The site on this Hpt domain-containing protein posed a mixed chemical problem: a binder had to cover nonpolar side chains at the end of a helix while accommodating nearby glutamates and a short tail bearing arginine and tyrosine. The binder was an antibody Fv.

Target sequence: MSSSVISESEPHLTVDPQRLERLCADLDGDTEAVTGFISAFVRMWPARLDRVRGAVHRNDVEAILDSALSIRSSSGMIGAAQLGAVAVDVERCGRRGDVTGAHALIPRLSTAGSATVTVLSEMLVAGRY

Starting Fv: VH: QVQLQQWGAGLLKPSETLSLTCAVYGVSSKRYYWYWIRQPPGKGLEWIGEITYYGSINYNPSLKSRVTISVDTSKNQFSLKLSSVTAADTAVYYCARLEFRLEGGLPVPKDIWGQGTMVTVSS VL: DIQMTQSPSSLSASVGDRVTITCRASQSVLSHLNWYQQKPGKAPKLLIYAASRLQSGVPSRFSGSGSGTDFTLTISSLQPEDFATYYCQQTFRKTITFGQGTKLEIK

Computed backbone of the complex, before any changes:
């Protein structure tokens, strides 16, 4: 019997709960370590976004790619699927030298990042992940 | 002001399925945790399970084989089904909702509870 | 599962008294510990979250402290409206558990 009622079209799929379960299992059930990873992500997000913005402002294609890969990697670790998907699009722009395309994606990256940080911050208050 | 109203059959026979619904009214947040909690008469609180707006679903392991929780986002409704009931399932059942607002960049929770539904399973 | 044990199970006190209720977790819950108040015939109400954070609208005579396994709810000067049952709740693990409750009665 299915227990899920959240469809794939719902806008609230910003963090994949199954990825967080896998992270916890990879850390031998160490929920305190998972808390640390979530806390670090929330703390570091403003700087990560600023790094992409700066790279775009300088027309620095290599920095666009490097900053997008950093966001994708960190997003993947904590299950931030929505943010990770936007980071992949920015990464593609970096790979093909498309600074204009990367610039156009900044609002989406910012919005997805803010939504992710909000969910993670609420998880830290609610305590269970 | 956000309010929860709950309804469902209050008297069941053993082996039937308990079915309760909770609706949120007022200007509610899309960022929420929904809970079902029950309380046998004169006894303590027991968490049944929860659904979050980002898709996490968790059940009390002692009830997991019999319980289903669901959300209908188009109707702003939250449902509980508990199959194969016995007298041990007699309790007041509460739906509850945890919503957040930001204060200084940090989330601050606000709990919102339904009125409770007394469910009696005849012996 | 993390078992939550409250002490005492019941308590009689007078208006104006300082009241302390304790909650012990069978394993560390860090600071993921809530306190609820429940009056007869009513739904529970969140008083304290994250061990020590006061919920909006809750009088400042209520306070929470502790981390890890040992937690305390304190009412600094008991008022007539504080006679209720109090529950601790750990939210650290996905299986949420409550303490058995502490009934606070008027002496």
């Amino acid at each position: 019997m299915s227990s899920s009622v959240i469809s794939e079209s719902e806008p609230h799929l910003t963090v994949d709960p199954q990825r967080l379960e896998r992270l916890c299992a990879d850390l031998d059930g160490d929920t305190e370590a998972v808390t640390g990873f979530i806390s670090a992500f929330v703390r570091m997000w403003p700087a990560r976004l600023d790094r992409v913005r700066g790279a775009v402002h300088r027309n620095d294609v290599e920095a666009i790619l490097d900053s997008a890969l950093s966001i994708r990697s960190s997003s993947g670790m904590i299950g931030a699927a929505q943010l990770g998907a936007v980071a992949v699009d920015v990464e593609r722009c970096g790979r093909r030298g498309d600074v204009t395309g990367a610039h156009a994606l900044i609002p989406r990256l910012s919005t997805a990042g803010s939504a992710t940080v909000t969910v993670l911050s609420e998880m830290l208050v609610a305590g269970r992940y | 002001q956000v309010q929860l109203q709950q309804w469902g059959a209050g008297l069941l026979k053993p082996s039937e399925t308990l079915s309760l619904t909770c609706a949120v009214y007022g200007v509610s947040s899309k960022r929420y945790y929904w809970y079902w909690i029950r309380q046998p008469p004169g006894k303590g609180l027991e968490w049944i399970g929860e659904i979050t707006y980002y898709g996490s679903i968790n059940y009390n392991p002692s009830l997991k084989s019999r319980v289903t929780i669901s959300v209908d986002t188009s109707k702003n409704q939250f449902s509980l089904k508990l199959s194969s009931v016995t007298a041990a399932d007699t309790a007041v059942y509460y739906c509850a909702r945890l919503e957040f607002r930001l204060e200084g960049g940090l989330p601050v929770p606000k709990d919102i509870w339904g009125q409770g539904t007394m469910v009696t399973v005849s012996s | 599962d993390i078992q939550m044990t409250q002490s005492p199970s019941s308590l009689s006190a007078s208006v104006g008294d300082r009241v302390t209720i304790t909650c012990r977790a069978s394993q560390s819950v860090l600071s993921h510990l809530n306190w609820y108040q429940q009056k007869p015939g009513k739904a529970p109400k969140l008083l304290i979250y994250a061990a020590s954070r006061l919920q909006s609208g809750v009088p400042s005579r209520f306070s929470g402290s502790g981390s890890g396994t040992d937690f305390t709810l304190t009412i600094s000067s008991l008022q007539p409206e504080d006679f209720a049952t109090y529950y601790c709740q750990q939210t650290f693990r996905k299986t949420i558990t409550f303490g058995q409750g502490t009934k606070l009665e008027i002496k």

All structures and binding changes were computed, not measured. Binder residues are marked VH or VL and numbered sequentially along each chain; unmarked residues belong to the target. Each mutant was compared with the parent sequence, the best design at that point.

With VH Y53L and VL T91Y, the Fv was predicted to hold the target more loosely than the parent sequence did. VH Y53 had rested against V119 and hydrogen-bonded to E122, which a leucine side chain cannot do. VL T91 had hydrogen-bonded to the backbone of A126 and R128, where tyrosine may have been too bulky. The mutant could not be placed reliably, so neither explanation was confirmed.

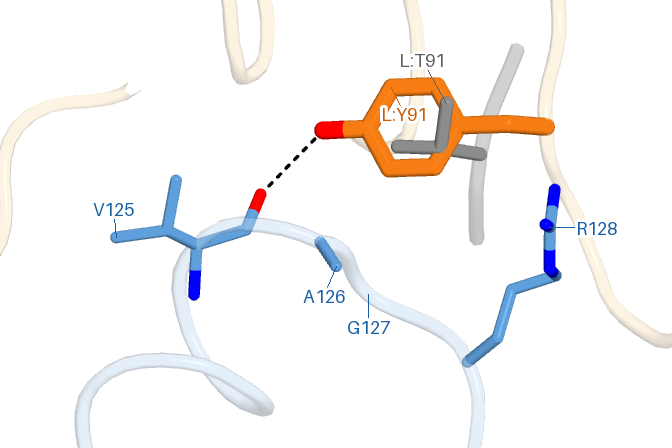
VL T91Y beside target V125 to R128, with the old side chain gray, the new one orange and target residues blue. In every panel, a dashed line is a polar contact in that particular model; the text counts only contacts that most of the models share.

The mutant combining VH G55F, VL Y49L and VL I96W was computed to be detrimental. VH G55 had only grazed P17, while framework residue VL Y49 had covered V125 and VL I96 had lain against R128. No dependable binding mode emerged. Crowding by the new rings and reduced cover of V125 were both plausible causes.

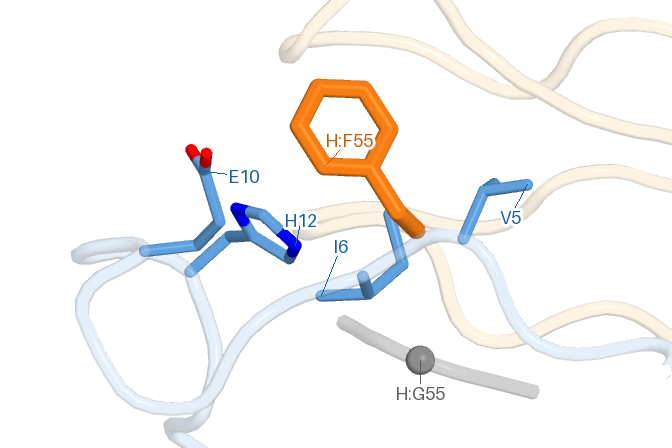
VH G55F, overlaid on the earlier pose, with target V5, I6, E10 and H12.

VH P107Q seemed to leave predicted affinity about intact. The CDR-H3 proline had sat against S121 and E122; the glutamine met V88 in a shifted pose, and VH R31 lost its contact with T118. This rearrangement offered no evident advantage, and the parent sequence was retained.

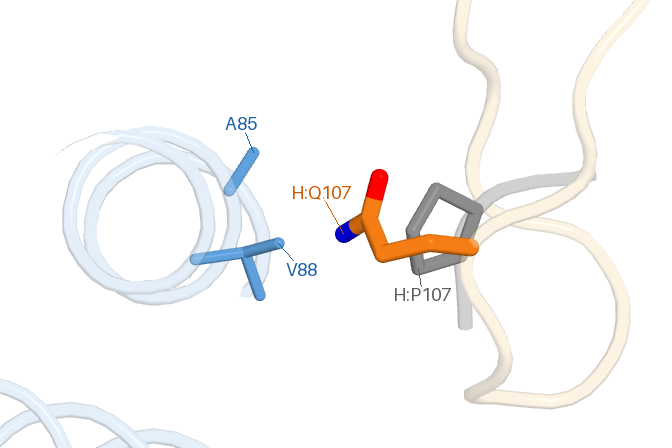
VH P107Q with target A85 and V88, the old binder overlaid on the new pose.

Adding VH R31Y and VH F100S was expected to make binding weaker. VH R31 had touched T118 and formed a salt bridge with E122, while VH F100 had spanned E122 and V125. The mutant's position was uncertain, but tyrosine lacks the charge for that bridge, and serine offers little of phenylalanine's nonpolar surface.

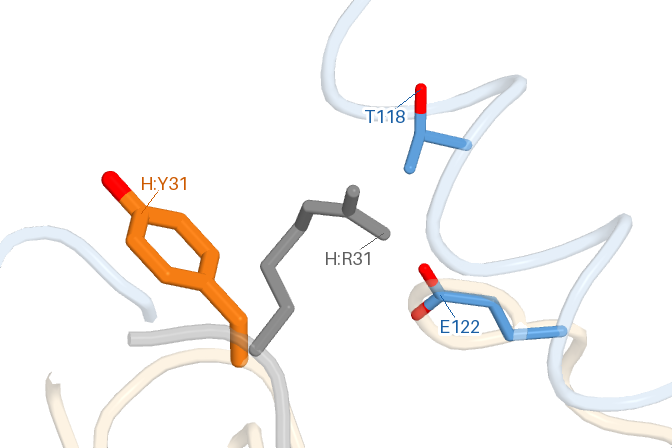
VH R31Y, overlaid on the earlier pose, with target T118 and E122.

For VH E50D, VH K110E and VL F92W, the predicted verdict was a gain. The shorter VH D50 preserved the salt bridge to R128, and VH position 110 made no persistent target contact with either charge. VL W92 kept the contact with T31, reached E32 and hydrogen-bonded to Y129. In addition, VL H32 gained a hydrogen bond to Y129 and VL R93 settled against T31. Tryptophan's larger ring and NH donor offered a plausible explanation, although its contribution was not isolated. All three substitutions were carried forward.

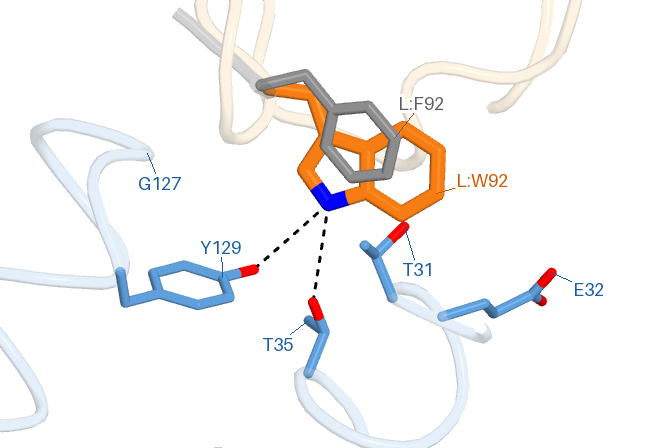
VL F92W with target T31, E32, T35, G127 and Y129.

After VH Y33R and the reversion VH D50E, the modelled Fv held the target far more loosely than the parent sequence did. VH Y33 had lain against A126 and R128, the salt-bridge partner of VH D50. No reliable pose was obtained. Because glutamate had formed that bridge in the starting design, suspicion fell mainly on replacing an aromatic ring with a positive charge beside R128.

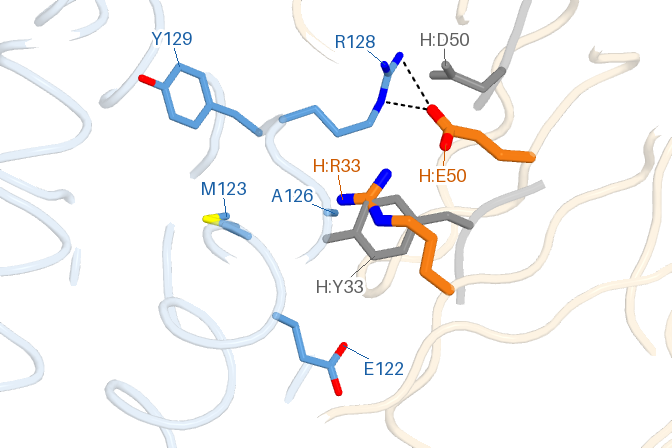
VH Y33R and VH D50E with target E122, M123, A126, R128 and Y129.

The combination of VH R31G, VH Y33V and VH P109D was predicted to be strongly detrimental. It removed the charge paired with E122, the ring against A126 and R128, and the proline covering V125. Aspartate would be a poor neighbour for that valine, but the mutant's geometry was unresolved and the loss could not be apportioned.

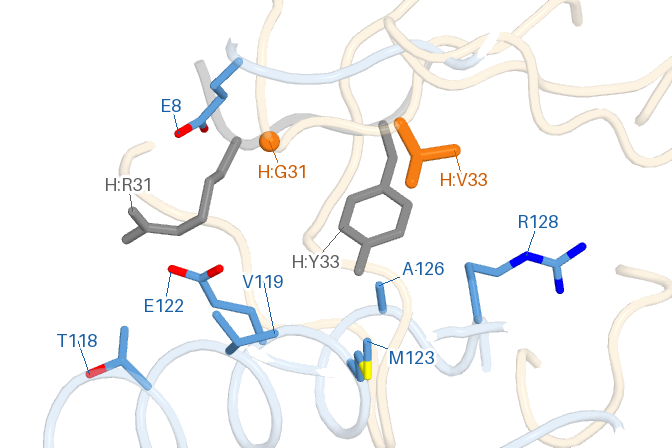
VH R31G and VH Y33V, overlaid on the earlier pose, with target residues including E122, A126 and R128.

VH R31Y, VH L102I and VL Y49R appeared to diminish computed affinity greatly. VH L102 had only brushed T118, so that conservative exchange was the least obvious cause. More probably, the cost came from removing the VH R31 salt bridge to E122 or from offering V125 a charged side chain in place of a ring. The new contacts could not be assigned with confidence.

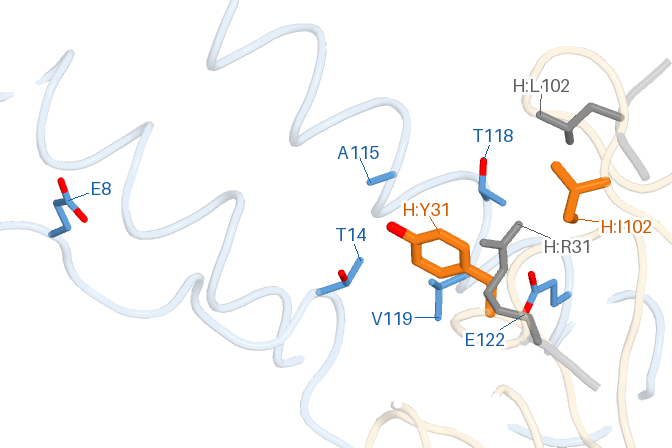
VH R31Y and VH L102I with target residues including T118, V119 and E122.

Introducing VH Y32L, VH Y54I and VH F100N was expected to weaken binding severely. VH Y32 had made no lasting target contact, but VH Y54 had touched P17 and M123 and hydrogen-bonded to the R128 backbone, and VH F100 had covered E122 and V125. No trustworthy complex resulted. Like serine earlier, asparagine may have been too small and polar to replace VH F100, though neither was tested alone.

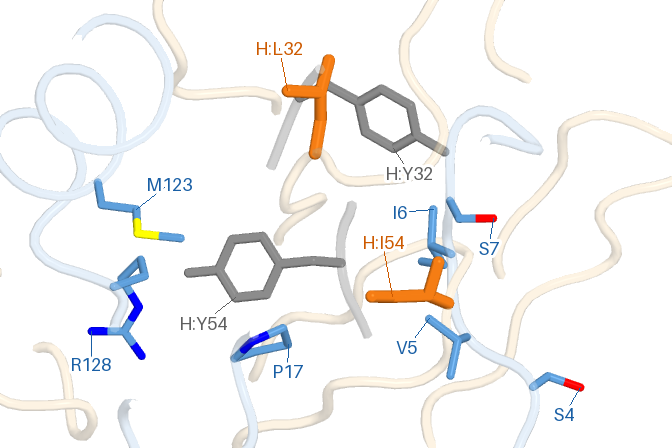
VH Y54I and VH Y32L, overlaid on the earlier pose, with target residues including P17, M123 and R128.

VH W34S and VH L102R together returned a predicted gain. Where leucine had scarcely reached T118, the longer, polar VH R102 hydrogen-bonded to it. VH R31 exchanged packing against E122 for packing against V119 while keeping its salt bridge, and VH D50 added close contact with R128. VH position 34 had no stable target contact before or after, although an indirect effect remained possible. Both substitutions entered the parent sequence.

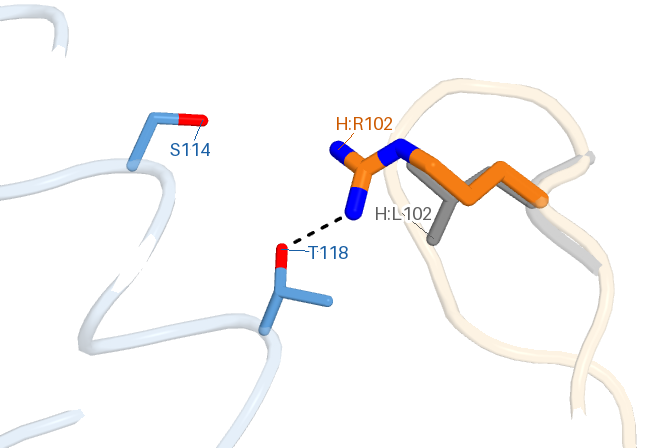
VH L102R with target S114 and T118.

After VH D111M, the Fv was predicted to grip the target more tightly than the parent sequence did. Neither side chain at this CDR-H3 position engaged the target consistently, and VH D50 lost its added packing against R128. The contacts therefore did not explain the improvement. The substitution was kept.

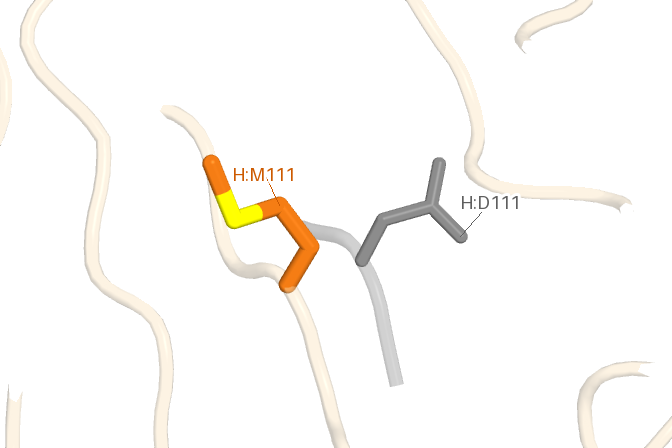
VH D111M, with no target residue near enough to be drawn.

The VH L98Y mutant was computed to be highly detrimental. Tyrosine touched A126 as leucine had, but the pose shifted. VH T52 and VH N58 lost contact with R128, and VH R31 left V119 to pack against T118 and E122. The larger ring probably displaced the Fv, at a cost that a hydrogen bond gained between VH Y53 and E122 did not offset.

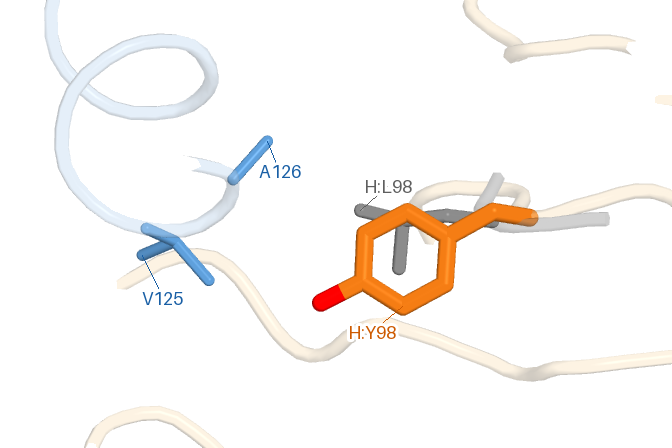
VH L98Y with target V125 and A126.

VH Y33R, VH Y54F and VL W92R seemed to reduce predicted affinity sharply. In an altered pose, VH R33 still touched A126 and formed a salt bridge with E122, but VH R31 lost its own. The new arginine also lay close to R128, the former partner of the tyrosine ring, suggesting charge repulsion in both mutants that carried it. VH F54 met P11 instead of P17, and VL R92 merely grazed R128, abandoning the tryptophan's contacts with T31, E32 and T35.

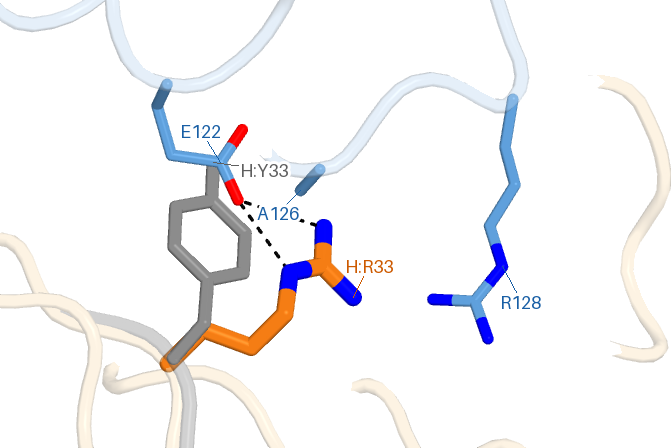
VH Y33R with target E122, A126 and R128, the old binder overlaid on the new pose.

Adding VH T52W, VH Y54L and VL K94I was expected to make binding weaker. VH T52 had flanked R128, whereas the tryptophan lay against V15, P17, V119 and M123. VH L54 retained contact with P17, and VL I94 retained a backbone hydrogen bond to R128. As the Fv moved, VH Y33 gained a hydrogen bond to the R128 backbone, but VH N58 lost R128 and VL L30 lost E32. The added nonpolar contact apparently did not repay the rearrangement.

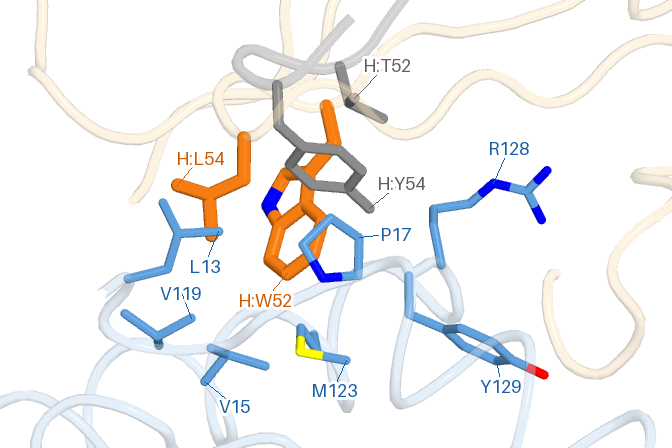
VH Y54L and VH T52W with target residues including V15, P17, V119, M123 and R128.

The best design carried VH W34S, VH E50D, VH L102R, VH K110E, VH D111M and VL F92W. It was predicted to bind far better than the starting Fv, through a confidently modelled interface.

Final Fv: VH: QVQLQQWGAGLLKPSETLSLTCAVYGVSSKRYYSYWIRQPPGKGLEWIGDITYYGSINYNPSLKSRVTISVDTSKNQFSLKLSSVTAADTAVYYCARLEFRREGGLPVPEMIWGQGTMVTVSS VL: DIQMTQSPSSLSASVGDRVTITCRASQSVLSHLNWYQQKPGKAPKLLIYAASRLQSGVPSRFSGSGSGTDFTLTISSLQPEDFATYYCQQTWRKTITFGQGTKLEIK

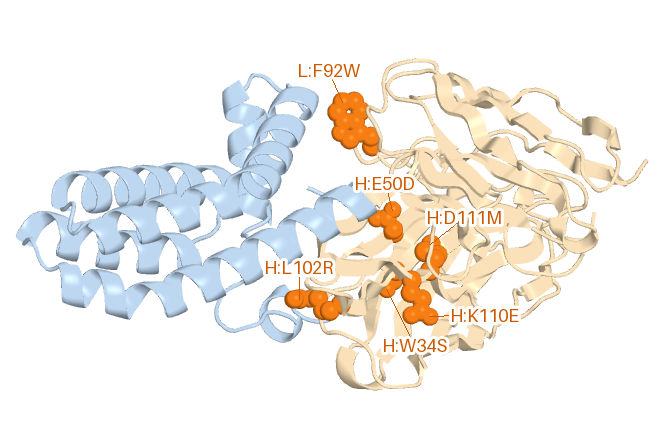
The final complex, with the target pale blue, the binder pale orange and side chains differing from the start as orange spheres.

Overall, the predictions favored pairing two target charges, E122 with a basic residue (VH R31) and R128 with an acidic one (VH D50). R128 was further enclosed by the uncharged VH Y33, VH T52, VH N58 and VL I96. The helix end suited nonpolar surfaces: VH F100, VH P109 and VL Y49 around V125, and the moderately sized VH L98 against A126. At the edges, the favored design placed aromatic VH Y54 on P17, long polar VH R102 at T118, and the hydrogen-bonding ring of VL W92 along T31, E32 and T35. Methionine was preferred to aspartate at VH position 111, for reasons that remained unclear.

The predictions disfavored added bulk at VH position 98. Less certainly, because those substitutions came in groups, they also disfavored arginine at VH position 33, tryptophan at VH position 52, removal of the VH R31 charge, and small polar or charged replacements around V125.